The target is a HicB family antitoxin from a type II toxin-antitoxin system of Erythrobacteraceae: MPQQFYPAILYPSDQDGLFGVVVPGINVNVSASSEEAALQMAAAVLQDVIDDLASDDAGIPQPLKRADIEPNGGTIVLLPATMPGQSKRINITMDEDLIRRIDTVASNRSAFLASAARAQLAARG

The starting binder is a nanobody: QVQLQESGGGLVQPGGSLRLSCAASGTNIGLVQMGWYRQAPGKERELVASIVRSSSTQYAESVEGRFTISRDNVKNTLYLQMNSLKPEDTAMYYCRDFIHKSWGQGTQVTVSS

Predicted structure:
Amino acid sequence: MPQQFYPAILYPSDQDGLFGVVVPGINVNVSASSEEAALQMAAAVLQDVIDDLASDDAGIPQPLKRADIEPNGGTIVLLPATMPGQSKRINITMDEDLIRRIDTVASNRSAFLASAARAQLAARG
Amino acid sequence: QVQLQESGGGLVQPGGSLRLSCAASGTNIGLVQMGWYRQAPGKERELVASIVRSSSTQYAESVEGRFTISRDNVKNTLYLQMNSLKPEDTAMYYCRDFIHKSWGQGTQVTVSS
């Protein structure tokens, strides 16, 4: 599956000591107590947003060109994102209450499960 | 208009546990970054924990392993489970919506023998 890089803006700490990261052109805006934590959170959220858009057959915004980005006092960094690959339909059996809980937090059941599986795989290294 | 109401604070002995709640309206806590801050007397307000989307969390080093942030999107309620409490955890605890930059009124946690 191809990887693309999205430019993001990493801001210096604000008056609350938080570092913000924004990905222009896509809905990612997070803050954390260190630059590393903010970048890690932004990358995770970026991937989650892309997976949601792909699952809804919505268009995935292309990364902006660096020349088109106004840094506004921040530093431009690149965040990797894995573009969605070819999907296969699978059938699974799952506890009914768990399905309802997933539907409560997610707009797309398949996207939620794919994101969760990806996170679990990453944790196992 | 975002409204945040904290509850669950109180007086507890060292080593004890408390669970804080933050009832939210005017925002969807499943879609925005939410967090808990605390402010001890004479100190700056500090981030304790935050959560965004399904499982992106962060914790202050001083509480990692002892505190757990979570939420219930059906009740639109944010939680902070605090275990192994220490006198240093004594503070007013606040809920925050990071996008709307909204604060609750706070709930007091006092850890004292």

Residues are numbered sequentially along each chain, without an antibody numbering scheme. The target site includes a helical face that runs from nonpolar Ala37, Met41, Ala44 and Val45 to acidic Asp48, Asp51 and Asp52. Beside it lie a strand spanning Asn29 to Ala32 and the loop residues Asp16, Leu18 and Ser33. All structures and outcomes here are computed predictions, untested by experiment.

Q: Binder Phe98, in CDR3, rests against target Leu18 and Ser31. What does Phe98Ser do?

A: The candidate is predicted to bind worse, so the starting design stays. No reliable binding pose emerges, probably because serine cannot replace the ring's broad nonpolar contact.

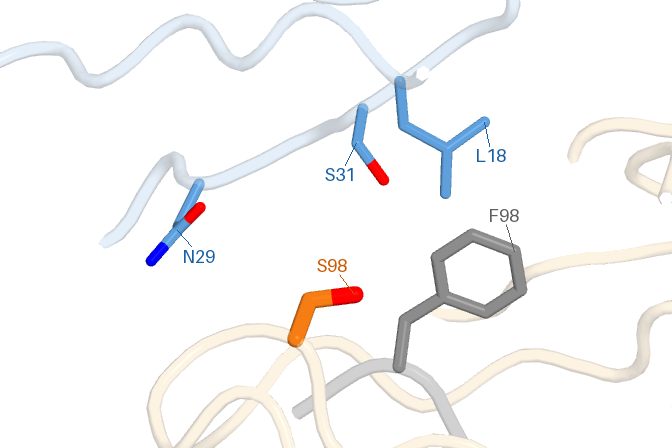
Phe98Ser is shown near target Leu18, Asn29 and Ser31, with the old side chain gray, the new one orange and target residues blue. Only one of the repeated predictions is pictured each time, with dashes for its possible hydrogen bonds; only those that persist from model to model count as bonds in the text.

Q: Binder Val52, in CDR2, sits against target Met41 and Val45. How does Val52Pro fare?

A: Predicted affinity decreases, and the binder's placement is uncertain. Proline is also nonpolar, but its ring restricts the backbone and may distort CDR2.

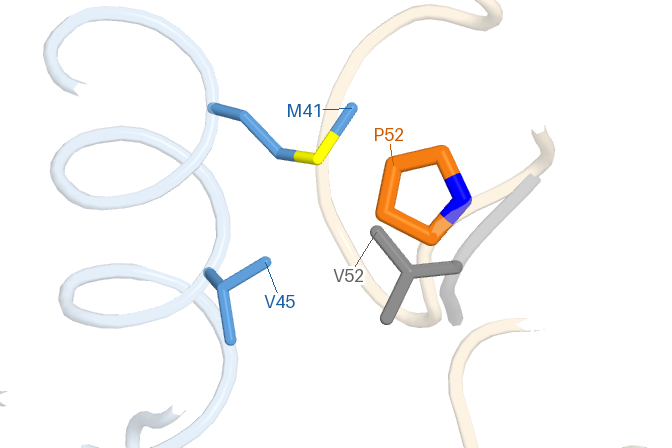
Val52Pro is overlaid on the earlier pose, beside target Met41 and Val45.

Q: Binder Ser54, in CDR2, only grazes target Phe112. What follows from Ser54Lys?

A: Predicted affinity increases, making this the best design so far. Lys54 forms a salt bridge with target Asp52, while binder Arg53 loses its packing and salt bridge with target Asp48. Another long, positive side chain seems to suit this acidic patch despite that loss.

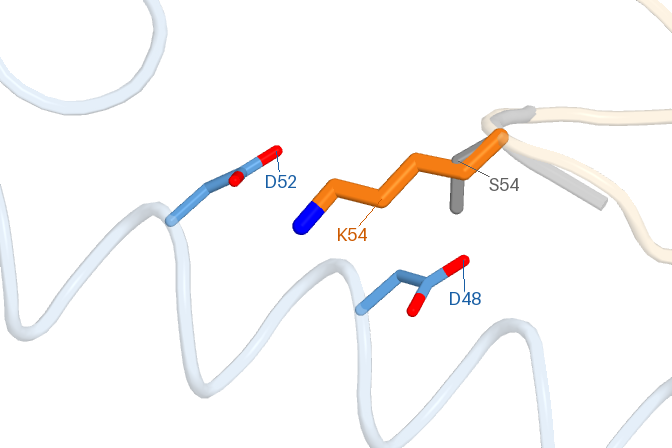
Ser54Lys appears with target Asp48 and Asp52, the old binder overlaid on the new pose.

Q: Binder Val52 now contacts target Val30, Met41 and Val45, and CDR3 Arg96 forms a salt bridge with target Asp16. What about Val52Thr with Arg96Tyr?

A: The candidate scores far below the best design so far and has no dependable pose. Threonine brings a hydroxyl to a nonpolar patch and tyrosine removes a charge pair; either could be responsible.

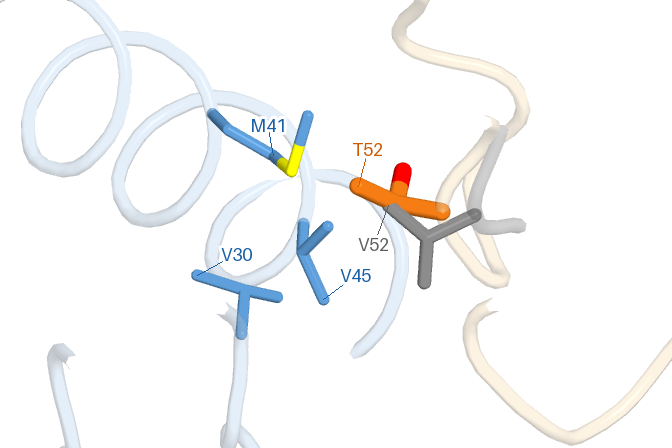
Val52Thr is overlaid on the earlier pose, with target Val30, Met41 and Val45.

Q: Binder Gln33, in CDR1, hydrogen bonds to the backbone of target Ser31, while CDR2 Ser56 brushes target Met41, Ala44, Val45 and Asp48. How do Gln33Thr and Ser56Asp fare together?

A: Predicted affinity is much lower, and the complex cannot be modelled with confidence. Threonine may be too short to reach the strand, and aspartate may repel target Asp48.

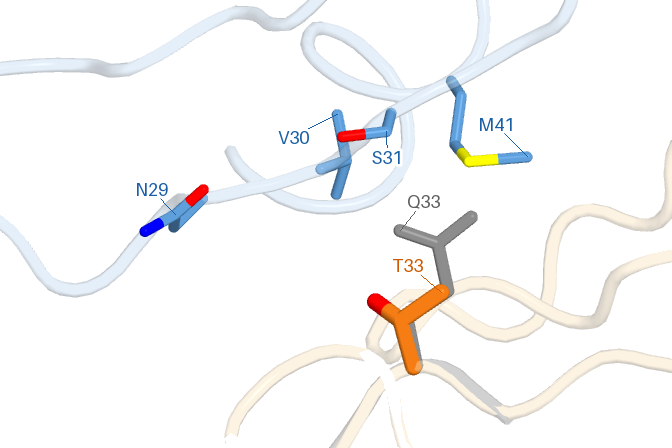
Gln33Thr is overlaid on the earlier pose, near target Asn29, Val30, Ser31 and Met41.

Q: Binder Arg53 lies along target Val45 and Val49 and pairs with Asp52, while binder Arg96 pairs with target Asp16. What do Arg53His and Arg96His do?

A: They are expected to reduce affinity, and the pose is unresolved. Histidine is shorter and mostly neutral, so it probably sustains neither salt bridge.

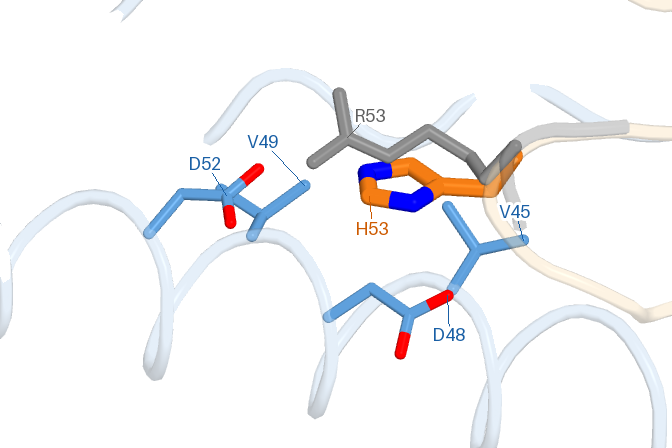
Arg53His is overlaid on the earlier pose, facing target Val45, Asp48, Val49 and Asp52.

Q: What if binder Arg53, with those same contacts, changes alone through Arg53Ile?

A: The candidate is predicted to bind far worse, with no trustworthy placement. Isoleucine could suit the target's valines but offers nothing to the aspartates, which suggests that polar contact matters here.

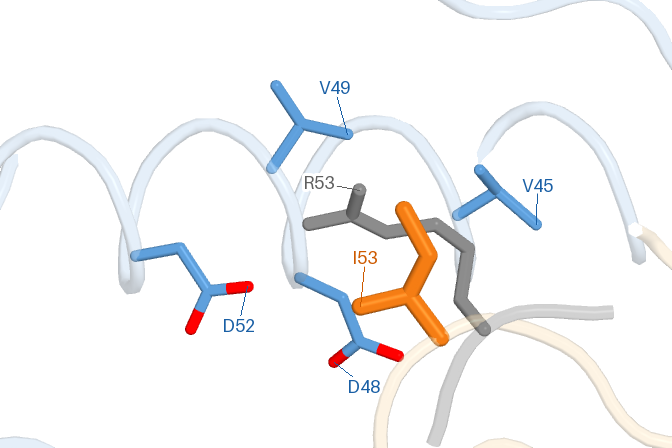
Arg53Ile is shown with target Val45, Asp48, Val49 and Asp52.

Q: Binder Ser56 lightly touches the target helix between Met41 and Asp48. What does Ser56Asp do by itself?

A: Predicted affinity is lower, and the pose is uncertain. A negative charge probably fits poorly between nonpolar residues and target Asp48. The larger drop with Gln33Thr included suggests that change carries its own cost.

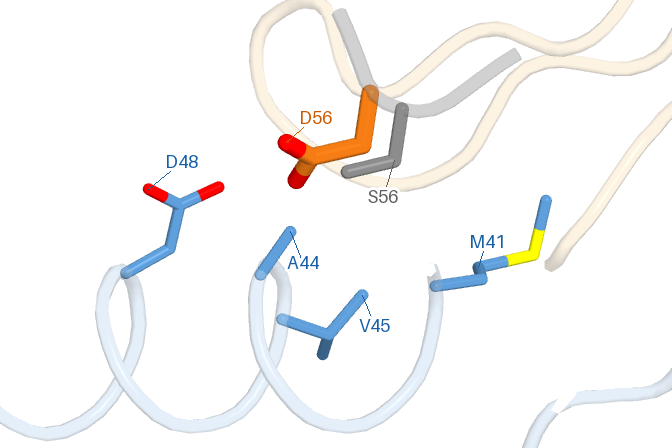
Ser56Asp is shown beside target Met41, Ala44, Val45 and Asp48.

Q: Binder Asn28 has no steady contact, Ser50 and Thr57 graze target Met41, and binder Lys54 pairs with target Asp52. What comes of Asn28Tyr, Ser50Asn, Lys54Asn and Thr57Leu?

A: Predicted affinity falls sharply, and no clear pose emerges. Losing the lysine's charge may contribute, but the four effects cannot be separated.

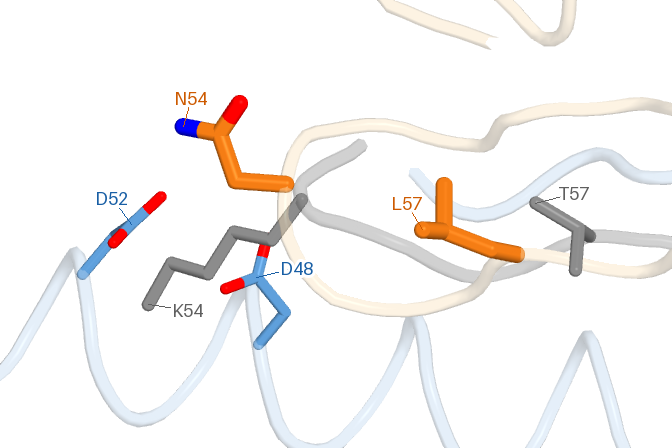
Lys54Asn and Thr57Leu are shown with target Asp48 and Asp52.

Q: Binder Leu31, in CDR1, makes no consistent contact with the target. How does Leu31Tyr compare?

A: Predicted affinity is about the same, and leucine stays. Tyrosine finds no lasting partner either, which likely explains the result.

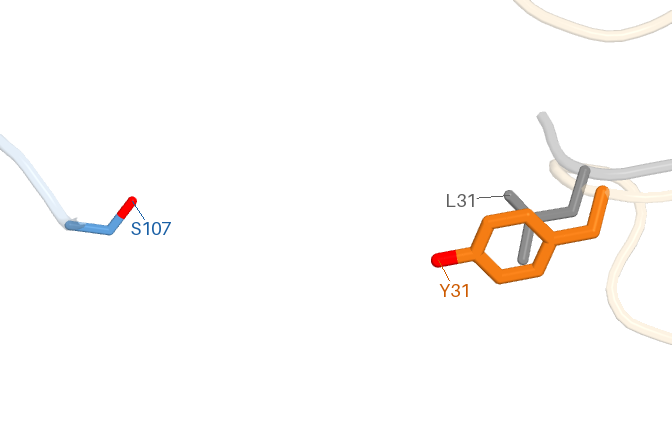
Leu31Tyr is shown with target Ser107.

Q: Binder Gln58, in CDR2, hydrogen bonds to the backbone of target Ser31 and Ser33 and contacts Ala32 and Met41. What does Gln58Glu do?

A: It is expected to enhance affinity and joins Lys54 in the best design so far. Glu58 keeps the contacts with target Ala32 and the Ser33 backbone, loses the others, and adds a hydrogen bond to the Ser33 side chain. A carboxylate is a strong acceptor and may suit this pairing of backbone amide and hydroxyl.

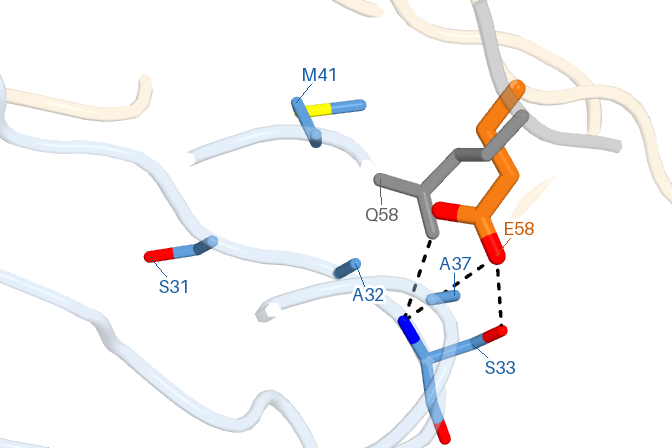
Gln58Glu is shown with target Ser31, Ala32, Ser33, Ala37 and Met41.

Q: Binder Ser50 and Ser56 skim the helix, Glu58 holds target Ser33, and binder Arg53 now bridges to target Asp48 and Asp52. What about Ser50Tyr, Arg53Ser, Ser56Ile and Glu58Leu?

A: This candidate scores far below the best design so far and cannot be placed reliably. Leucine cannot make glutamate's side-chain hydrogen bonds, and added bulk may crowd the helix, though no single change can be blamed.

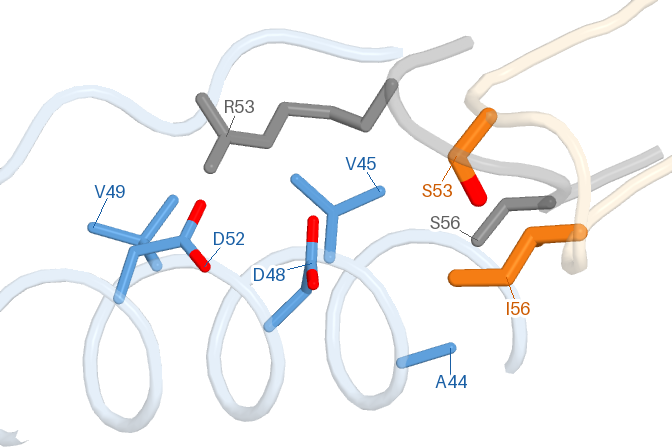
Arg53Ser and Ser56Ile are overlaid on the earlier pose, near target Ala44, Val45, Asp48, Val49 and Asp52.

Q: Binder Ser56 grazes target Ala44 and Val45, and binder Arg96 pairs with target Asp16. How do Ser56Gly and Arg96Ile fare?

A: The candidate is predicted to bind better, and both changes carry forward. Gly56 only brushes the helix, Ile96 has no steady contact, and Lys54 loses its salt bridge. However, binder Ser55 now rests on target Ala44 and makes a backbone hydrogen bond to Asp48. Glycine may let CDR2 settle closer, although neither change is tested alone.

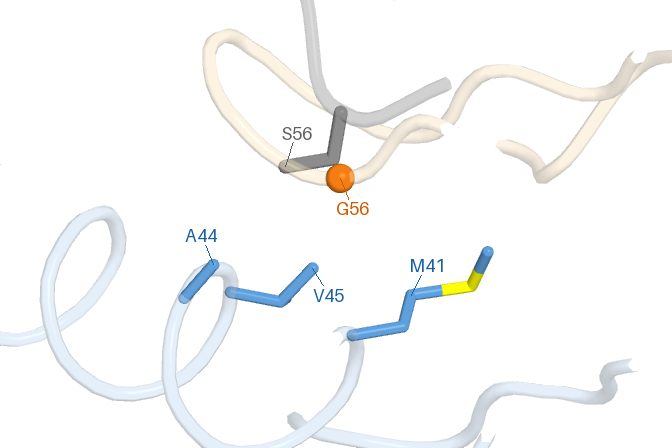
Ser56Gly is shown beside target Met41, Ala44 and Val45.

Q: Binder Ser50 and Gly56 lightly touch the helix, Arg53 pairs with target Asp52, and binder Phe98 covers target Leu18. What follows from Ser50Ala, Arg53Lys, Gly56Phe and Phe98Arg?

A: Predicted affinity decreases greatly, leaving no convincing pose. Phenylalanine may not fit where glycine sits, and arginine may be a poor partner for target Leu18.

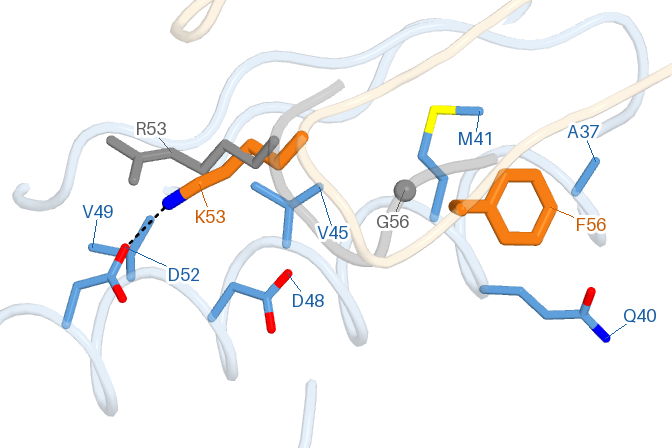
Arg53Lys and Gly56Phe are shown with target residues including Met41, Val45, Asp48 and Asp52.

Q: Binder Arg53, Lys54 and Ser55 all contact target Asp48, and binder Phe98 meets target Leu18. What do Arg53Ser, Lys54Arg, Ser55Gln and Phe98Met do?

A: The candidate is predicted to bind much worse. Ser53 hydrogen bonds to target Asp48, and binder Arg54 bridges to target Asp48 and Asp52. Binder Gln55 bonds to target Ser115 instead of Asp48, while binder Met98 only skims target Leu18. The losses may outweigh the gains, but the contacts do not clearly explain so large a drop.

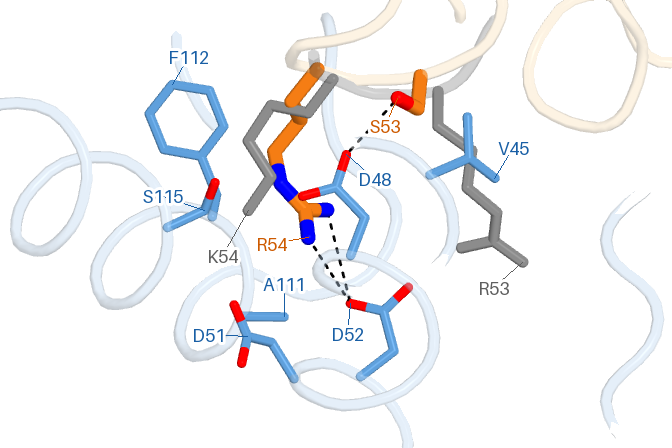
Lys54Arg and Arg53Ser appear with target residues including Asp48, Asp52, Ala111 and Phe112, the old binder overlaid on the new pose.

Q: Binder Arg53 pairs with target Asp52, while binder Ser55 touches target Ala44 and hydrogen bonds to Asp48. How do Arg53Glu and Ser55Ile compare?

A: Predicted affinity is far lower, and the pose is in doubt. Glutamate likely repels the acidic patch, while isoleucine lacks serine's hydrogen-bonding hydroxyl.

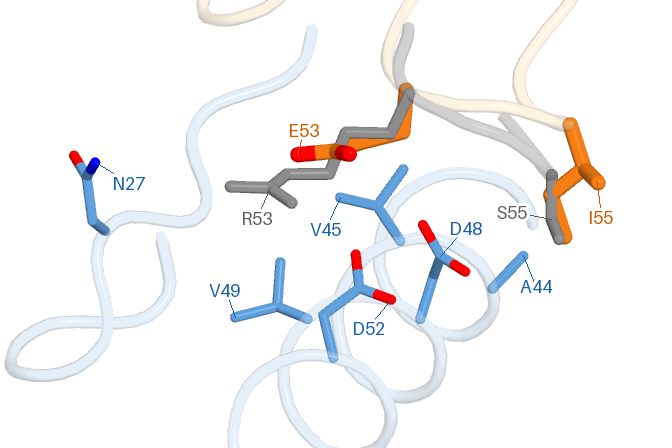
Arg53Glu and Ser55Ile are shown with target residues including Ala44, Asp48 and Asp52.

Q: Binder Arg53 and Gly56 face the helix, while Glu58 and Phe98 meet target Ser33 and Leu18, respectively. What comes of Arg53Gln, Gly56Ile, Glu58Leu and Phe98Ser?

A: They are expected to reduce affinity greatly, and no reliable pose emerges. Phe98Ser is already unfavorable alone in the starting design, and lost polar contacts or crowding may add to the cost.

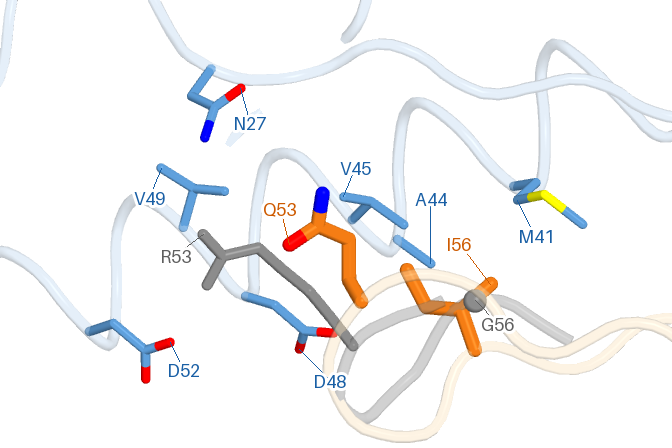
Arg53Gln and Gly56Ile are overlaid on the earlier pose, with target residues including Met41, Val45, Asp48 and Asp52.

Q: Binder Val52 contacts target Val30, Met41 and Val45, binder Arg53 and Ser55 engage the acidic patch, and Ile96 lacks a steady partner. What about Val52Leu, Arg53Ser, Ser55Arg and Ile96Arg?

A: The candidate scores above the best design so far and replaces it. Leu52 rests on target Val45. Binder Ser53 hydrogen bonds to target Asp48, and binder Arg55 forms salt bridges with target Asp48 and Asp51. Binder Arg96 and Gln33 gain contacts with target Asp16 and Met41, respectively. Arg55 may take over the charge-pairing role of Arg53, a replacement that earlier Arg53Ser candidates lack at position 55, but no change is isolated.

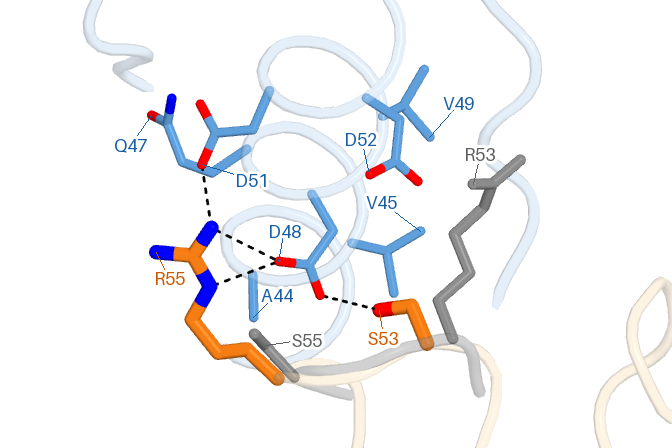
Arg53Ser and Ser55Arg are shown with target residues including Val45, Asp48, Asp51 and Asp52.

This last candidate is the best overall, with predicted affinity far higher than at the start. It carries Val52Leu, Arg53Ser, Ser54Lys, Ser55Arg, Ser56Gly and Gln58Glu, with Arg96 restored, and its interface is modelled with confidence.

Its sequence is: QVQLQESGGGLVQPGGSLRLSCAASGTNIGLVQMGWYRQAPGKERELVASILSKRGTEYAESVEGRFTISRDNVKNTLYLQMNSLKPEDTAMYYCRDFIHKSWGQGTQVTVSS

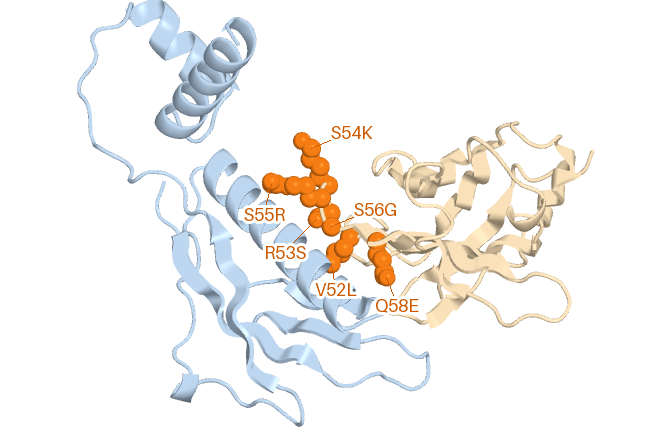
The final complex shows the target in pale blue and the binder in pale orange, with side chains that differ from the start as orange spheres.

Against this target, the predictions favor a CDR2 that presents positive charge and hydrogen-bond donors to the acidic end of the helix, here through Ser53, the Lys54 backbone and Arg55. They also favor valine or leucine at binder position 52 against target Val45, a very small residue at binder position 56, and glutamate at 58 to accept hydrogen bonds from target Ser33.

Outside CDR2, the favored design keeps binder Gln33 on the target strand and the ring of binder Phe98 on target Leu18. Binder Arg96 suits target Asp16, although one improved candidate does without it. The predictions argue against proline at binder position 52, isoleucine at 53, aspartate at 56 and serine at 98. Glutamate at 53, bulk at 56 and leucine at 58 also look unfavorable, but that evidence comes only from combined changes.